The target is an MmgE/PrpD family protein from Cryptosporangium, possibly a single domain of it.

Target sequence: MTPSSPYGPASFAEVYPDVVAAGSLATALGRAAADAGLDLGEIQAADPMVVLEWAEVRSVTPEGRPLWVRTTPFERVFGIDGRSHDGQRLRGGTSDLTEVARAAAAWRSGATFEEIRRAAAFLLP

Starting nanobody, numbered sequentially along the chain: QVQLVESGGGLVQAGGSLRLSCAASGFIDDIWFTHWYRQAPGKEREWVAAILIIRGSTHYADSVKGRFTISRDNAKNTVYLQMNSLKPEDTAVYYCNVDITVFPGRVEYYWGQGTQVTVSA

In silico complex, binder last:
């Protein structure tokens, strides 16, 4: 059984107006990156059925796991989940897509886990 | 993958307090949210509270705001529901539930077996 939607939180459009306006999380993230002068390469919906809720930033290596980006319910938080070049789990959440873009750019540059965390303090240790 | 065990339920008089626990084991690093739900006899299961694990932020149904507090003990992988100022209408089986993402677009939910809370007038 899938849990019912939580009571009380604002609608998706109220929490994530920029994502709705962009038409997808991938496009919203790409706009935030471009505004910050960052190149994240190809950003795709993780699944065409969930374009508002999920996006992938491709690894610079063809066999590498992508960096996953998601919206979360209840409040404006973008979660990320991935793995640094040196093998550490990248996980955290922030209300600011520019911070997500900075983390993704550092990750794509081949930075170590500690270097990425210095650029993106929202990431869990 | 994840096992959840609730405890702390019982019988209490109106105005009283109880603290429920939800202990998680298994692949707990993939948990995004822990929720509490409740189900009274003859009613649909209703959401009570949630905590976002990566940020610690908390959310409550209007019916429990100000009376219930969800919290997490990082060292014990346990989420608590502190229930104060209990009312007879809080009587229900309380379930914890976790939200785990298997891959993008697919969220799996794991449930505990529940713990009974009975609030007498």
């Amino acid at each position: 059984m899938t849990p019912s939607s939580p009571y009380g939180p604002a609608s998706f459009a109220e929490v994530y107006p920029d994502v709705v306006a962009a038409g997808s999380l991938a496009t919203a993230l790409g706009r935030a990156a471009a505004d910050a002068g960052l190149d994240l390469g190809e950003i795709q919906a993780a699944d065409p059925m969930v374009v508002l809720e999920w996006a992938e930033v491709r690894s610079v290596t063809p066999e590498g796991r992508p960096l996953w980006v998601r919206t979360t319910p209840f409040e404006r938080v973008f979660g990320i989940d991935g793995r640094s070049h040196d093998g550490q789990r990248l996980r955290g959440g922030t209300s600011d897509l520019t911070e997500v873009a900075r983390a993704a750019a550092a990750w794509r540059s081949g930075a170590t886990f500690e270097e990425i965390r210095r650029a993106a303090a929202f990431l869990l240790p | 993958q994840v096992q959840l065990v609730e405890s702390g339920g019982g019988l209490v008089q109106a105005g009283g307090s109880l603290r429920l626990s939800c202990a998680a084991s298994g692949f707990i690093d993939d948990i995004w949210f822990t929720h509490w739900y409740r189900q009274a006899p003859g009613k649909e299961r209703e959401w009570v509270a949630a905590i976002l694990i990566i940020r610690g932020s908390t959310h409550y149904a209007d019916s429990v705001k100000g009376r219930f507090t969800i919290s997490r003990d990082n060292a014990k992988n346990t989420v608590y529901l502190q229930m104060n100022s209990l009312k007879p209408e809080d009587t229900a089986v309380y379930y914890c539930n976790v939200d785990i993402t298997v891959f993008p677009g697919r969220v799996e939910y794991y449930w505990g077996q529940g713990t009974q809370v009975t609030v007498s007038a």

Every structure, gain, loss and neutral effect described here is a computational estimate, not a measurement.

## Candidate 1: Asp99Glu/Gly105Pro

Both mutations lie in the binder's CDR3, where Asp99 has no stable contact and Gly105 only grazes target Val50 and Trp54. The candidate outperforms the starting design in silico and becomes the running best.

Glu99 forms a salt bridge with target Arg70, and Pro105 packs against target Ala46 and Trp54. Glutamate's longer reach and proline's rigid, nonpolar ring could each help.

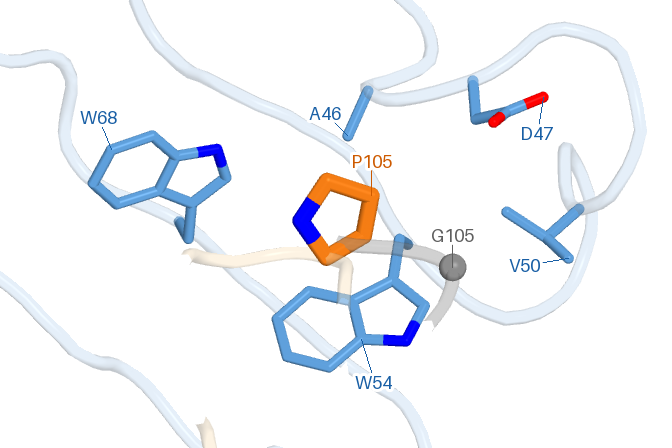
Gly105Pro near target Ala46, Val50 and Trp54, with the old side chain gray, the new one orange and target residues blue. Here and below, any dashes link polar atoms that lie close in one sampled model; the discussion ignores those that don't recur across predictions.

## Candidate 2: Arg55Tyr/Pro104Leu/Pro105Ala

In CDR2, Arg55 rests on target Val77 and Gly93. In CDR3, Pro104 has no persistent contact, while Pro105 meets target Ala46 and Trp54. The combination is predicted to be damaging and is dropped.

Tyr55 adds target Thr94 to the old contacts, Leu104 only brushes the surface, and Ala105 retains just Trp54. Removing two prolines may loosen the loop.

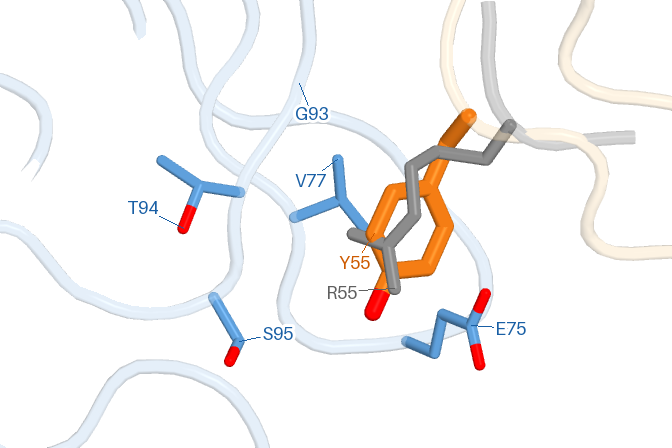
Arg55Tyr beside target Val77, Gly93 and Thr94.

## Candidate 3: Ile54Val/Arg55Ile/Glu99Ser

CDR2 residue Ile54 covers target Arg91, Gly92 and Leu124, Arg55 lies on target Val77 and Gly93, and Glu99 pairs with target Arg70. These mutations are predicted to be tolerated, with no clear gain, so the running best stands.

Val54 keeps Gly92 and Leu124, and Ile55 keeps both of arginine's partners. Ser99 loses the salt bridge, which is therefore either dispensable or offset by the other changes.

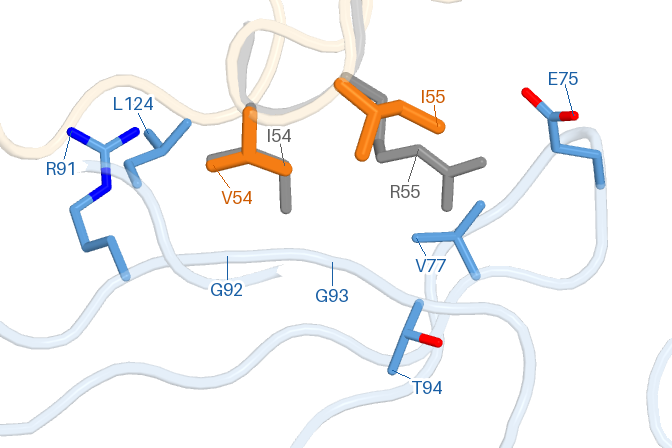
Ile54Val/Arg55Ile near target Val77, Gly92, Gly93 and Leu124.

## Candidate 4: Ile31Trp/Ile54Thr/Glu99Tyr

Ile31, in CDR1, makes a backbone hydrogen bond to target Arg91. Ile54 packs on target Arg91, Gly92 and Leu124, and Glu99 bridges to target Arg70. This candidate severely underperforms in silico and is discarded.

No reliable binding pose emerges, so contacts cannot explain the loss. Two bulky aromatics and a more polar residue at 54 are all possible causes.

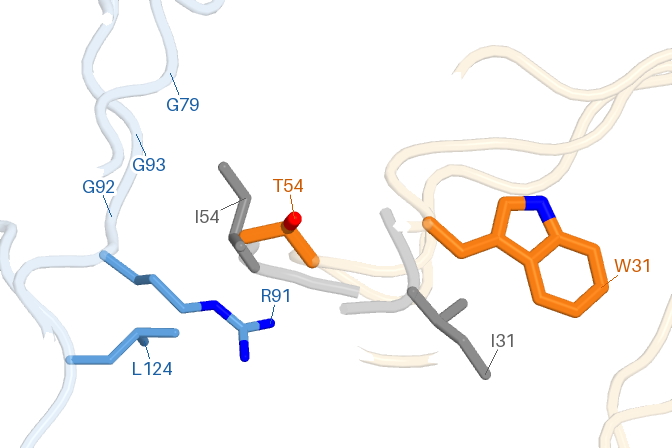
Ile54Thr/Ile31Trp with target Arg91, Gly92 and Leu124.

## Candidate 5: Arg55Ser/Glu99Asn

Small polar residues replace Arg55, which touches target Val77 and Gly93, and Glu99, the partner of target Arg70. The pair is predicted to be highly damaging and is not kept.

Again the model cannot place the binder with confidence. Candidate 3 tolerated losing the salt bridge while position 55 was hydrophobic, so reduced packing there may contribute.

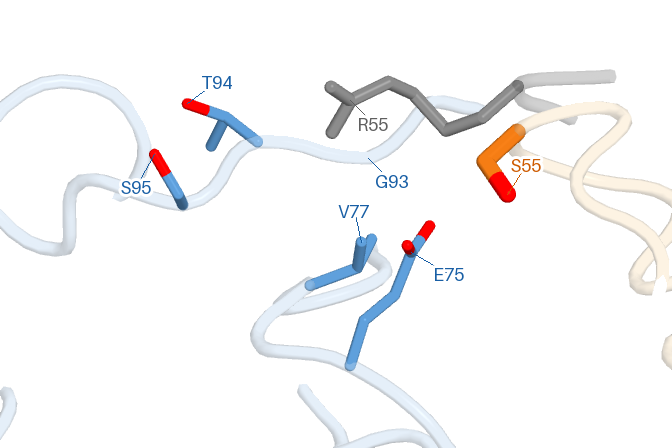
Arg55Ser with target Val77 and Gly93.

## Candidate 6: Glu99Asp/Pro104Phe

Glu99, paired with target Arg70, reverts to aspartate, and Pro104, which lacks a stable contact, becomes aromatic. The result underperforms the running best in silico and is set aside.

Asp99 holds the salt bridge this time, and Phe104 packs against target Ala46, Trp54 and Trp68. These contacts do not explain the decline, though proline may have been supporting the loop's shape.

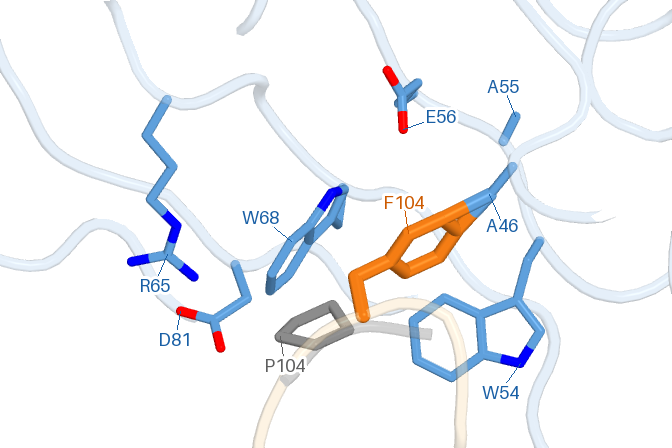
Pro104Phe near target Ala46, Trp54 and Trp68.

## Candidate 7: Asp30Gln/Ile31Leu/Ile54Thr

In CDR1, Asp30 forms a salt bridge with target Arg89 and Ile31 hydrogen-bonds through its backbone to target Arg91. Ile54 sits on target Arg91, Gly92 and Leu124. Together the mutations are predicted to be very damaging, and none is retained.

Leu31 preserves the backbone bond, but Gln30 only skims Arg89 and Thr54 loses Leu124. Binder His35 also leaves target Phe74. The lost charge pair and weaker hydrophobic packing probably outweigh a few contacts gained elsewhere.

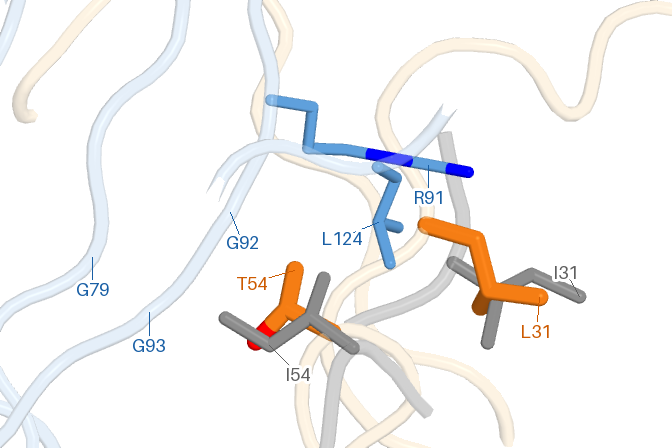
Ile54Thr/Ile31Leu near target Arg91, Gly92 and Leu124.

## Candidate 8: Thr101Val

In the running best, CDR3 residue Thr101 makes no lasting contact with the target. Valine here is predicted to be advantageous, giving a new running best.

Val101 packs against target Trp54. Nearby, binder Pro104 gains target Ala46, and Pro105 shifts to target Asp47 and Val50. Exchanging a hydroxyl for a methyl preserves the branched shape and likely suits the tryptophan's nonpolar face better.

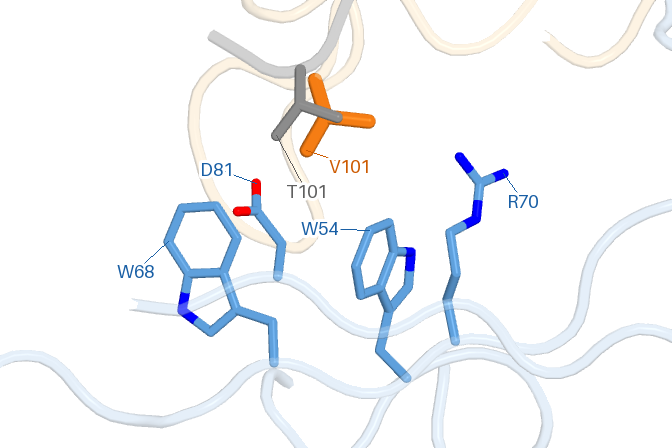
Thr101Val beside target Trp54, Trp68 and Arg70.

## Candidate 9: Leu52Glu/Phe103Lys

Charged residues replace Leu52 in CDR2, which packs on target Val77, and Phe103 in CDR3, which packs on target Trp68. The candidate underperforms in silico, leaving the running best unchanged.

Lys103 still lies against Trp68, but Glu52 finds no steady partner. Binder Arg55 gains a salt bridge to target Glu75, apparently too little to compensate for a charge placed near a nonpolar patch.

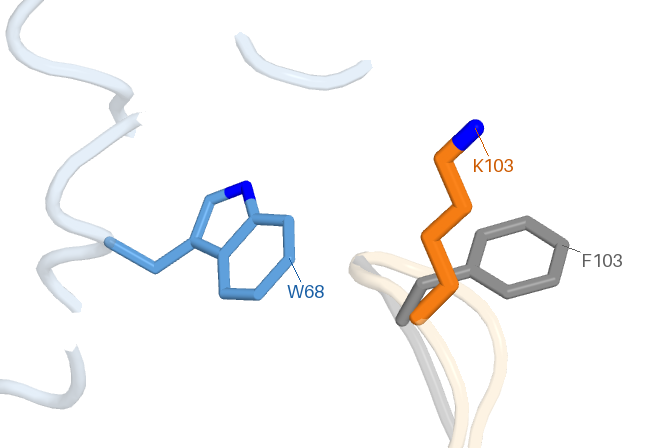
Phe103Lys beside target Trp68.

## Candidate 10: Asp30Glu/Leu52Glu

Asp30 pairs with target Arg89 while lying near the like-charged target Asp81, and Leu52 contacts target Val77. The two glutamates are predicted to be damaging and are not adopted.

Glu30 reproduces aspartate's contacts. Glu52 approaches target Glu75, which loses its hydrogen bond from binder Ser57 but pairs with binder Arg55. Since both Glu52 candidates decline, an acid probably suits this position poorly.

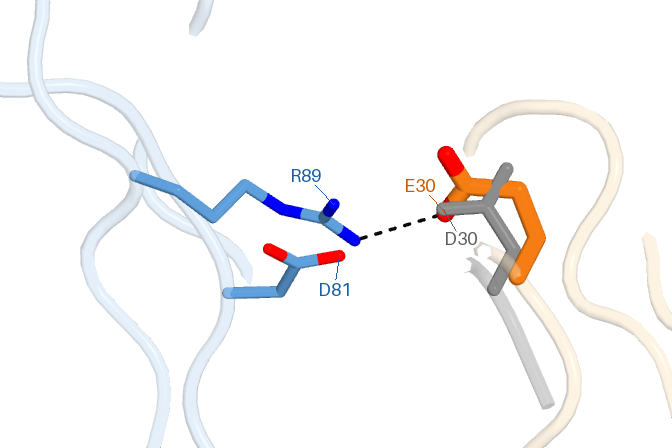
Asp30Glu with target Asp81 and Arg89.

## Candidate 11: Arg55Val/Val107Ile

Arg55 now only brushes target Val77 and Gly93 through Ser95, and CDR3 residue Val107 has no stable contact. This pair outperforms the running best in silico and takes its place.

Val55 packs on Val77 and Gly93, Ile107 lightly touches target Arg70, and binder Leu52 gains target Thr72. A compact hydrophobe may fit position 55 better than flexible arginine, although neither mutation is tested alone.

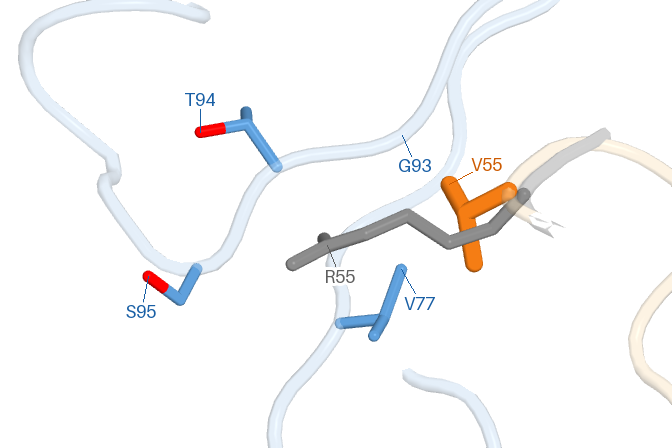
Arg55Val near target Val77 and Gly93.

## Candidate 12: Ile54Ser/Ile107Asp

Ile54 spans target Arg91, Gly92, Gly93 and Leu124, whereas Ile107 just reaches target Arg70. Replacing both is predicted to be strongly damaging, and the isoleucines stay.

Neither new residue holds a contact. Binder Val55 also loses its packing, and Leu52 leaves target Thr72, suggesting that Ile54 helps seat the surrounding CDR2 loop.

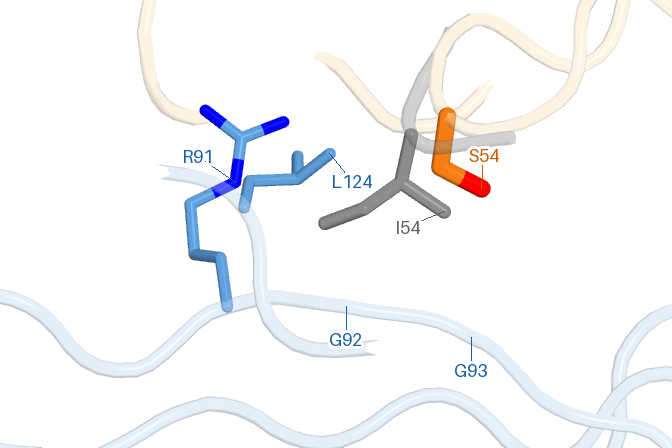
Ile54Ser near target Arg91, Gly92, Gly93 and Leu124.

## Candidate 13: Leu52Ser/Pro105Gly

Leu52 packs on target Thr72 and Val77, and Pro105 on target Asp47 and Val50. The smaller residues are predicted to be tolerated, performing about level with the running best without displacing it.

Ser52 has no steady contact and Gly105 only grazes the target. However, binder Trp32 picks up Thr72 and Val101 gains target Trp68, which may compensate. Neither Leu52 nor Pro105 appears essential.

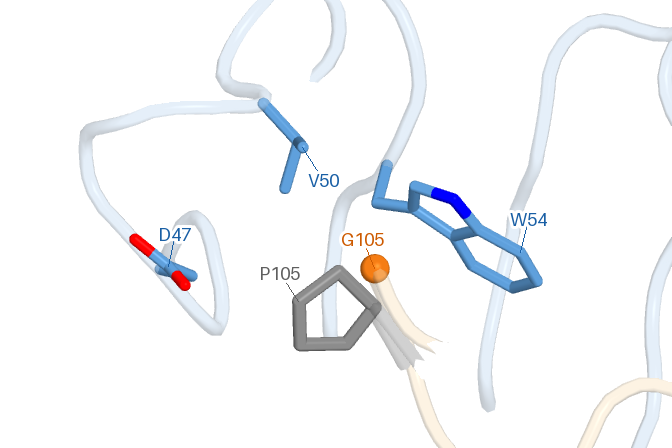
Pro105Gly near target Asp47, Val50 and Trp54.

## Candidate 14: Pro105Tyr/Ile107Ser/Tyr109Arg

In CDR3, Pro105 meets target Asp47 and Val50, Ile107 skims target Arg70, and Tyr109 packs on target Met1 and Thr2. The candidate underperforms by a wide margin in silico and is dropped.

Tyr105 reaches target Ala46, Trp54 and Glu56, but binder Pro104 loses target Trp54 and Trp68. Ser107 and Arg109 make no stable contacts. The large ring may displace the loop tip, compounding the loss at the target's N-terminus.

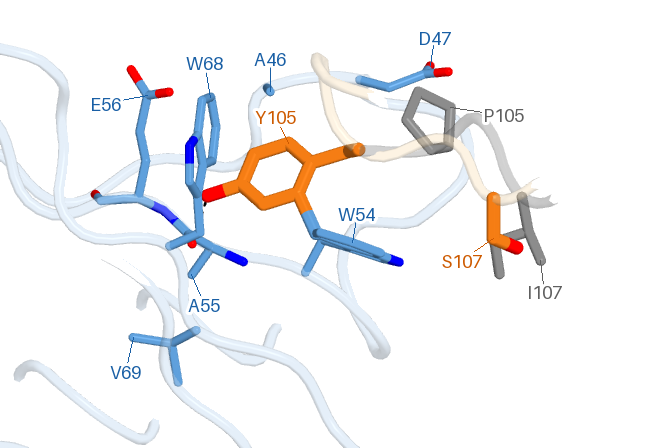
Pro105Tyr/Ile107Ser near target Ala46, Trp54, Glu56 and Trp68.

## Candidate 15: Ile54His/Phe103Trp

Ile54 lies across target Arg91 to Gly93 and Leu124, and Phe103 rests on target Trp68. Heavy damage is predicted for these bulkier replacements, so neither is carried forward.

His54 keeps all but Gly93. Trp103 moves to target Arg65 and Pro66, and binder Pro104 loses target Trp54 and Trp68. Either the polar histidine or the rearranged CDR3 could be responsible.

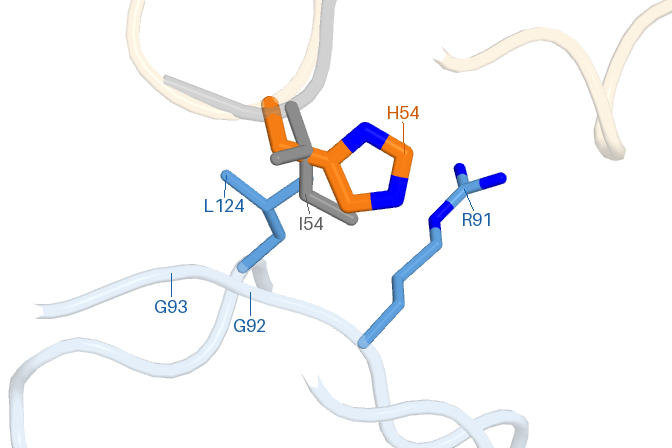
Ile54His near target Arg91, Gly92, Gly93 and Leu124.

## Candidate 16: Asp30Ile

Asp30 forms a salt bridge with target Arg89, close to target Asp81. Isoleucine underperforms it in silico, and the aspartate remains.

Ile30 makes only glancing contact with target Arg89 and Arg91. This single mutation suggests that the salt bridge is worth more than relief from the nearby like charge.

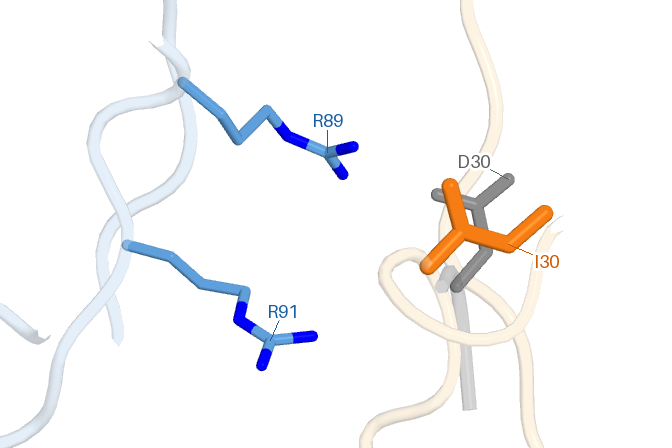
Asp30Ile beside target Arg89 and Arg91.

## Candidate 17: Pro104Met/Pro105Leu

Pro104 now packs on target Ala46, Trp54 and Trp68, and Pro105 on target Asp47 and Val50. The substitutions are predicted to be damaging and are not kept.

Leu105 takes over the three partners of Pro104, while Met104 merely brushes Trp68. Every candidate replacing Pro104 has declined, consistent with its ring organizing the loop, though it is never mutated alone.

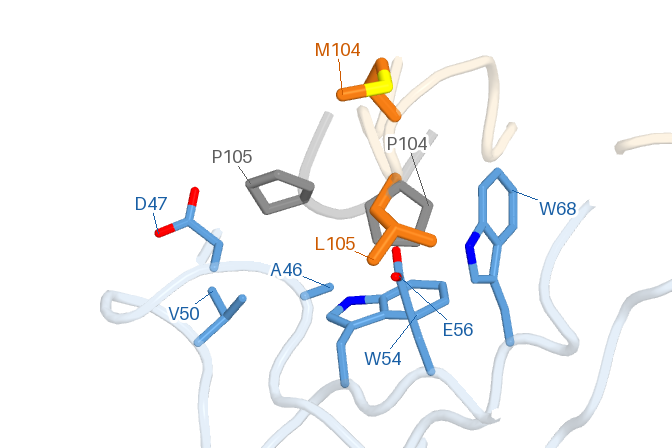
Pro105Leu/Pro104Met near target Ala46, Trp54 and Trp68.

## Candidate 18: Leu52Asn/Val102Arg/Phe103Glu

Leu52 contacts target Thr72 and Val77, CDR3 residue Val102 has no stable partner, and Phe103 lies on target Trp68. The three mutations are predicted to be advantageous and enter the running best.

Asn52 touches its neighbors only lightly, and neither Arg102 nor Glu103 holds a target contact. Binder Trp32 gains Thr72, and Pro105 trades target Asp47 for Trp54. The contacts do not clearly explain the gain, though polar residues may suit exposed loop positions.

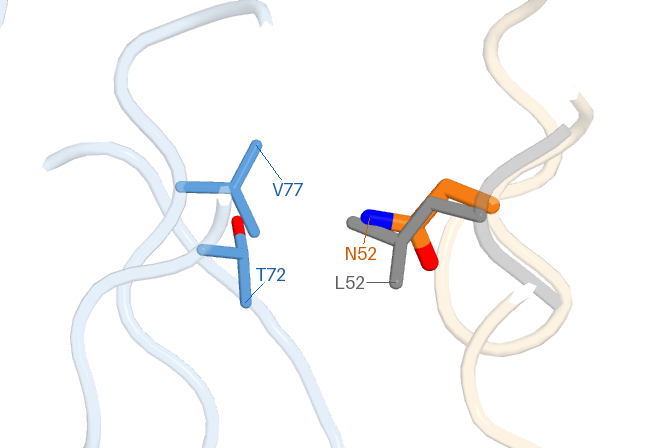
Leu52Asn near target Thr72 and Val77.

## What the predictions favor

Candidate 18 is the best design overall. It has a confidently modelled interface and far outperforms the start in silico, carrying Leu52Asn/Arg55Val/Asp99Glu/Thr101Val/Val102Arg/Phe103Glu/Gly105Pro/Val107Ile.

Final sequence: QVQLVESGGGLVQAGGSLRLSCAASGFIDDIWFTHWYRQAPGKEREWVAAINIIVGSTHYADSVKGRFTISRDNAKNTVYLQMNSLKPEDTAVYYCNVEIVREPPRIEYYWGQGTQVTVSA

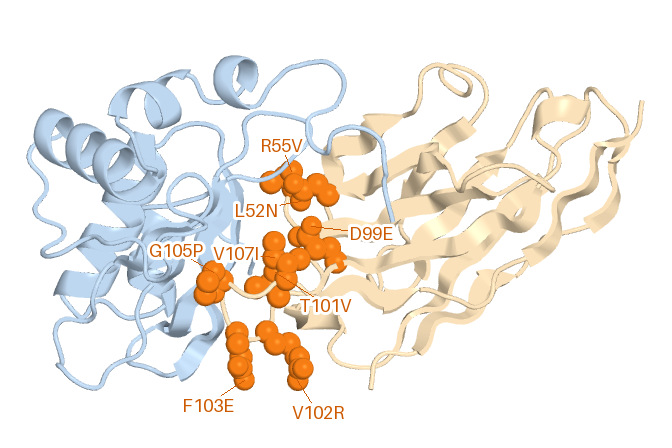
The final complex, with the target pale blue, the binder pale orange and side chains that differ from the start as orange spheres.

The predictions favor compact nonpolar side chains at two sites. In CDR2, Ile54 and Val55 cover target Val77 and Arg91 to Gly93. In CDR3, Val101, Pro104 and Pro105 pack around target Trp54 and Trp68. Binder Trp32, Phe33, His35, Trp47, Ala50 and His59 cover the surface around target Thr72 and Phe74, and Ser57 hydrogen-bonds to target Glu75, but these positions are never varied.

An acid is favored at binder position 30, opposite target Arg89. Glu99 supplies a second salt bridge, to target Arg70, although its necessity is less certain. Positions 52, 102 and 103 can accept polar residues.

The predictions disfavor removing the charge at 30, placing an acid at 52, putting polar residues at 54, and introducing bulky residues at 104 or 105. Only Thr101Val and Asp30Ile are tested singly, so the other preferences are inferred from combinations.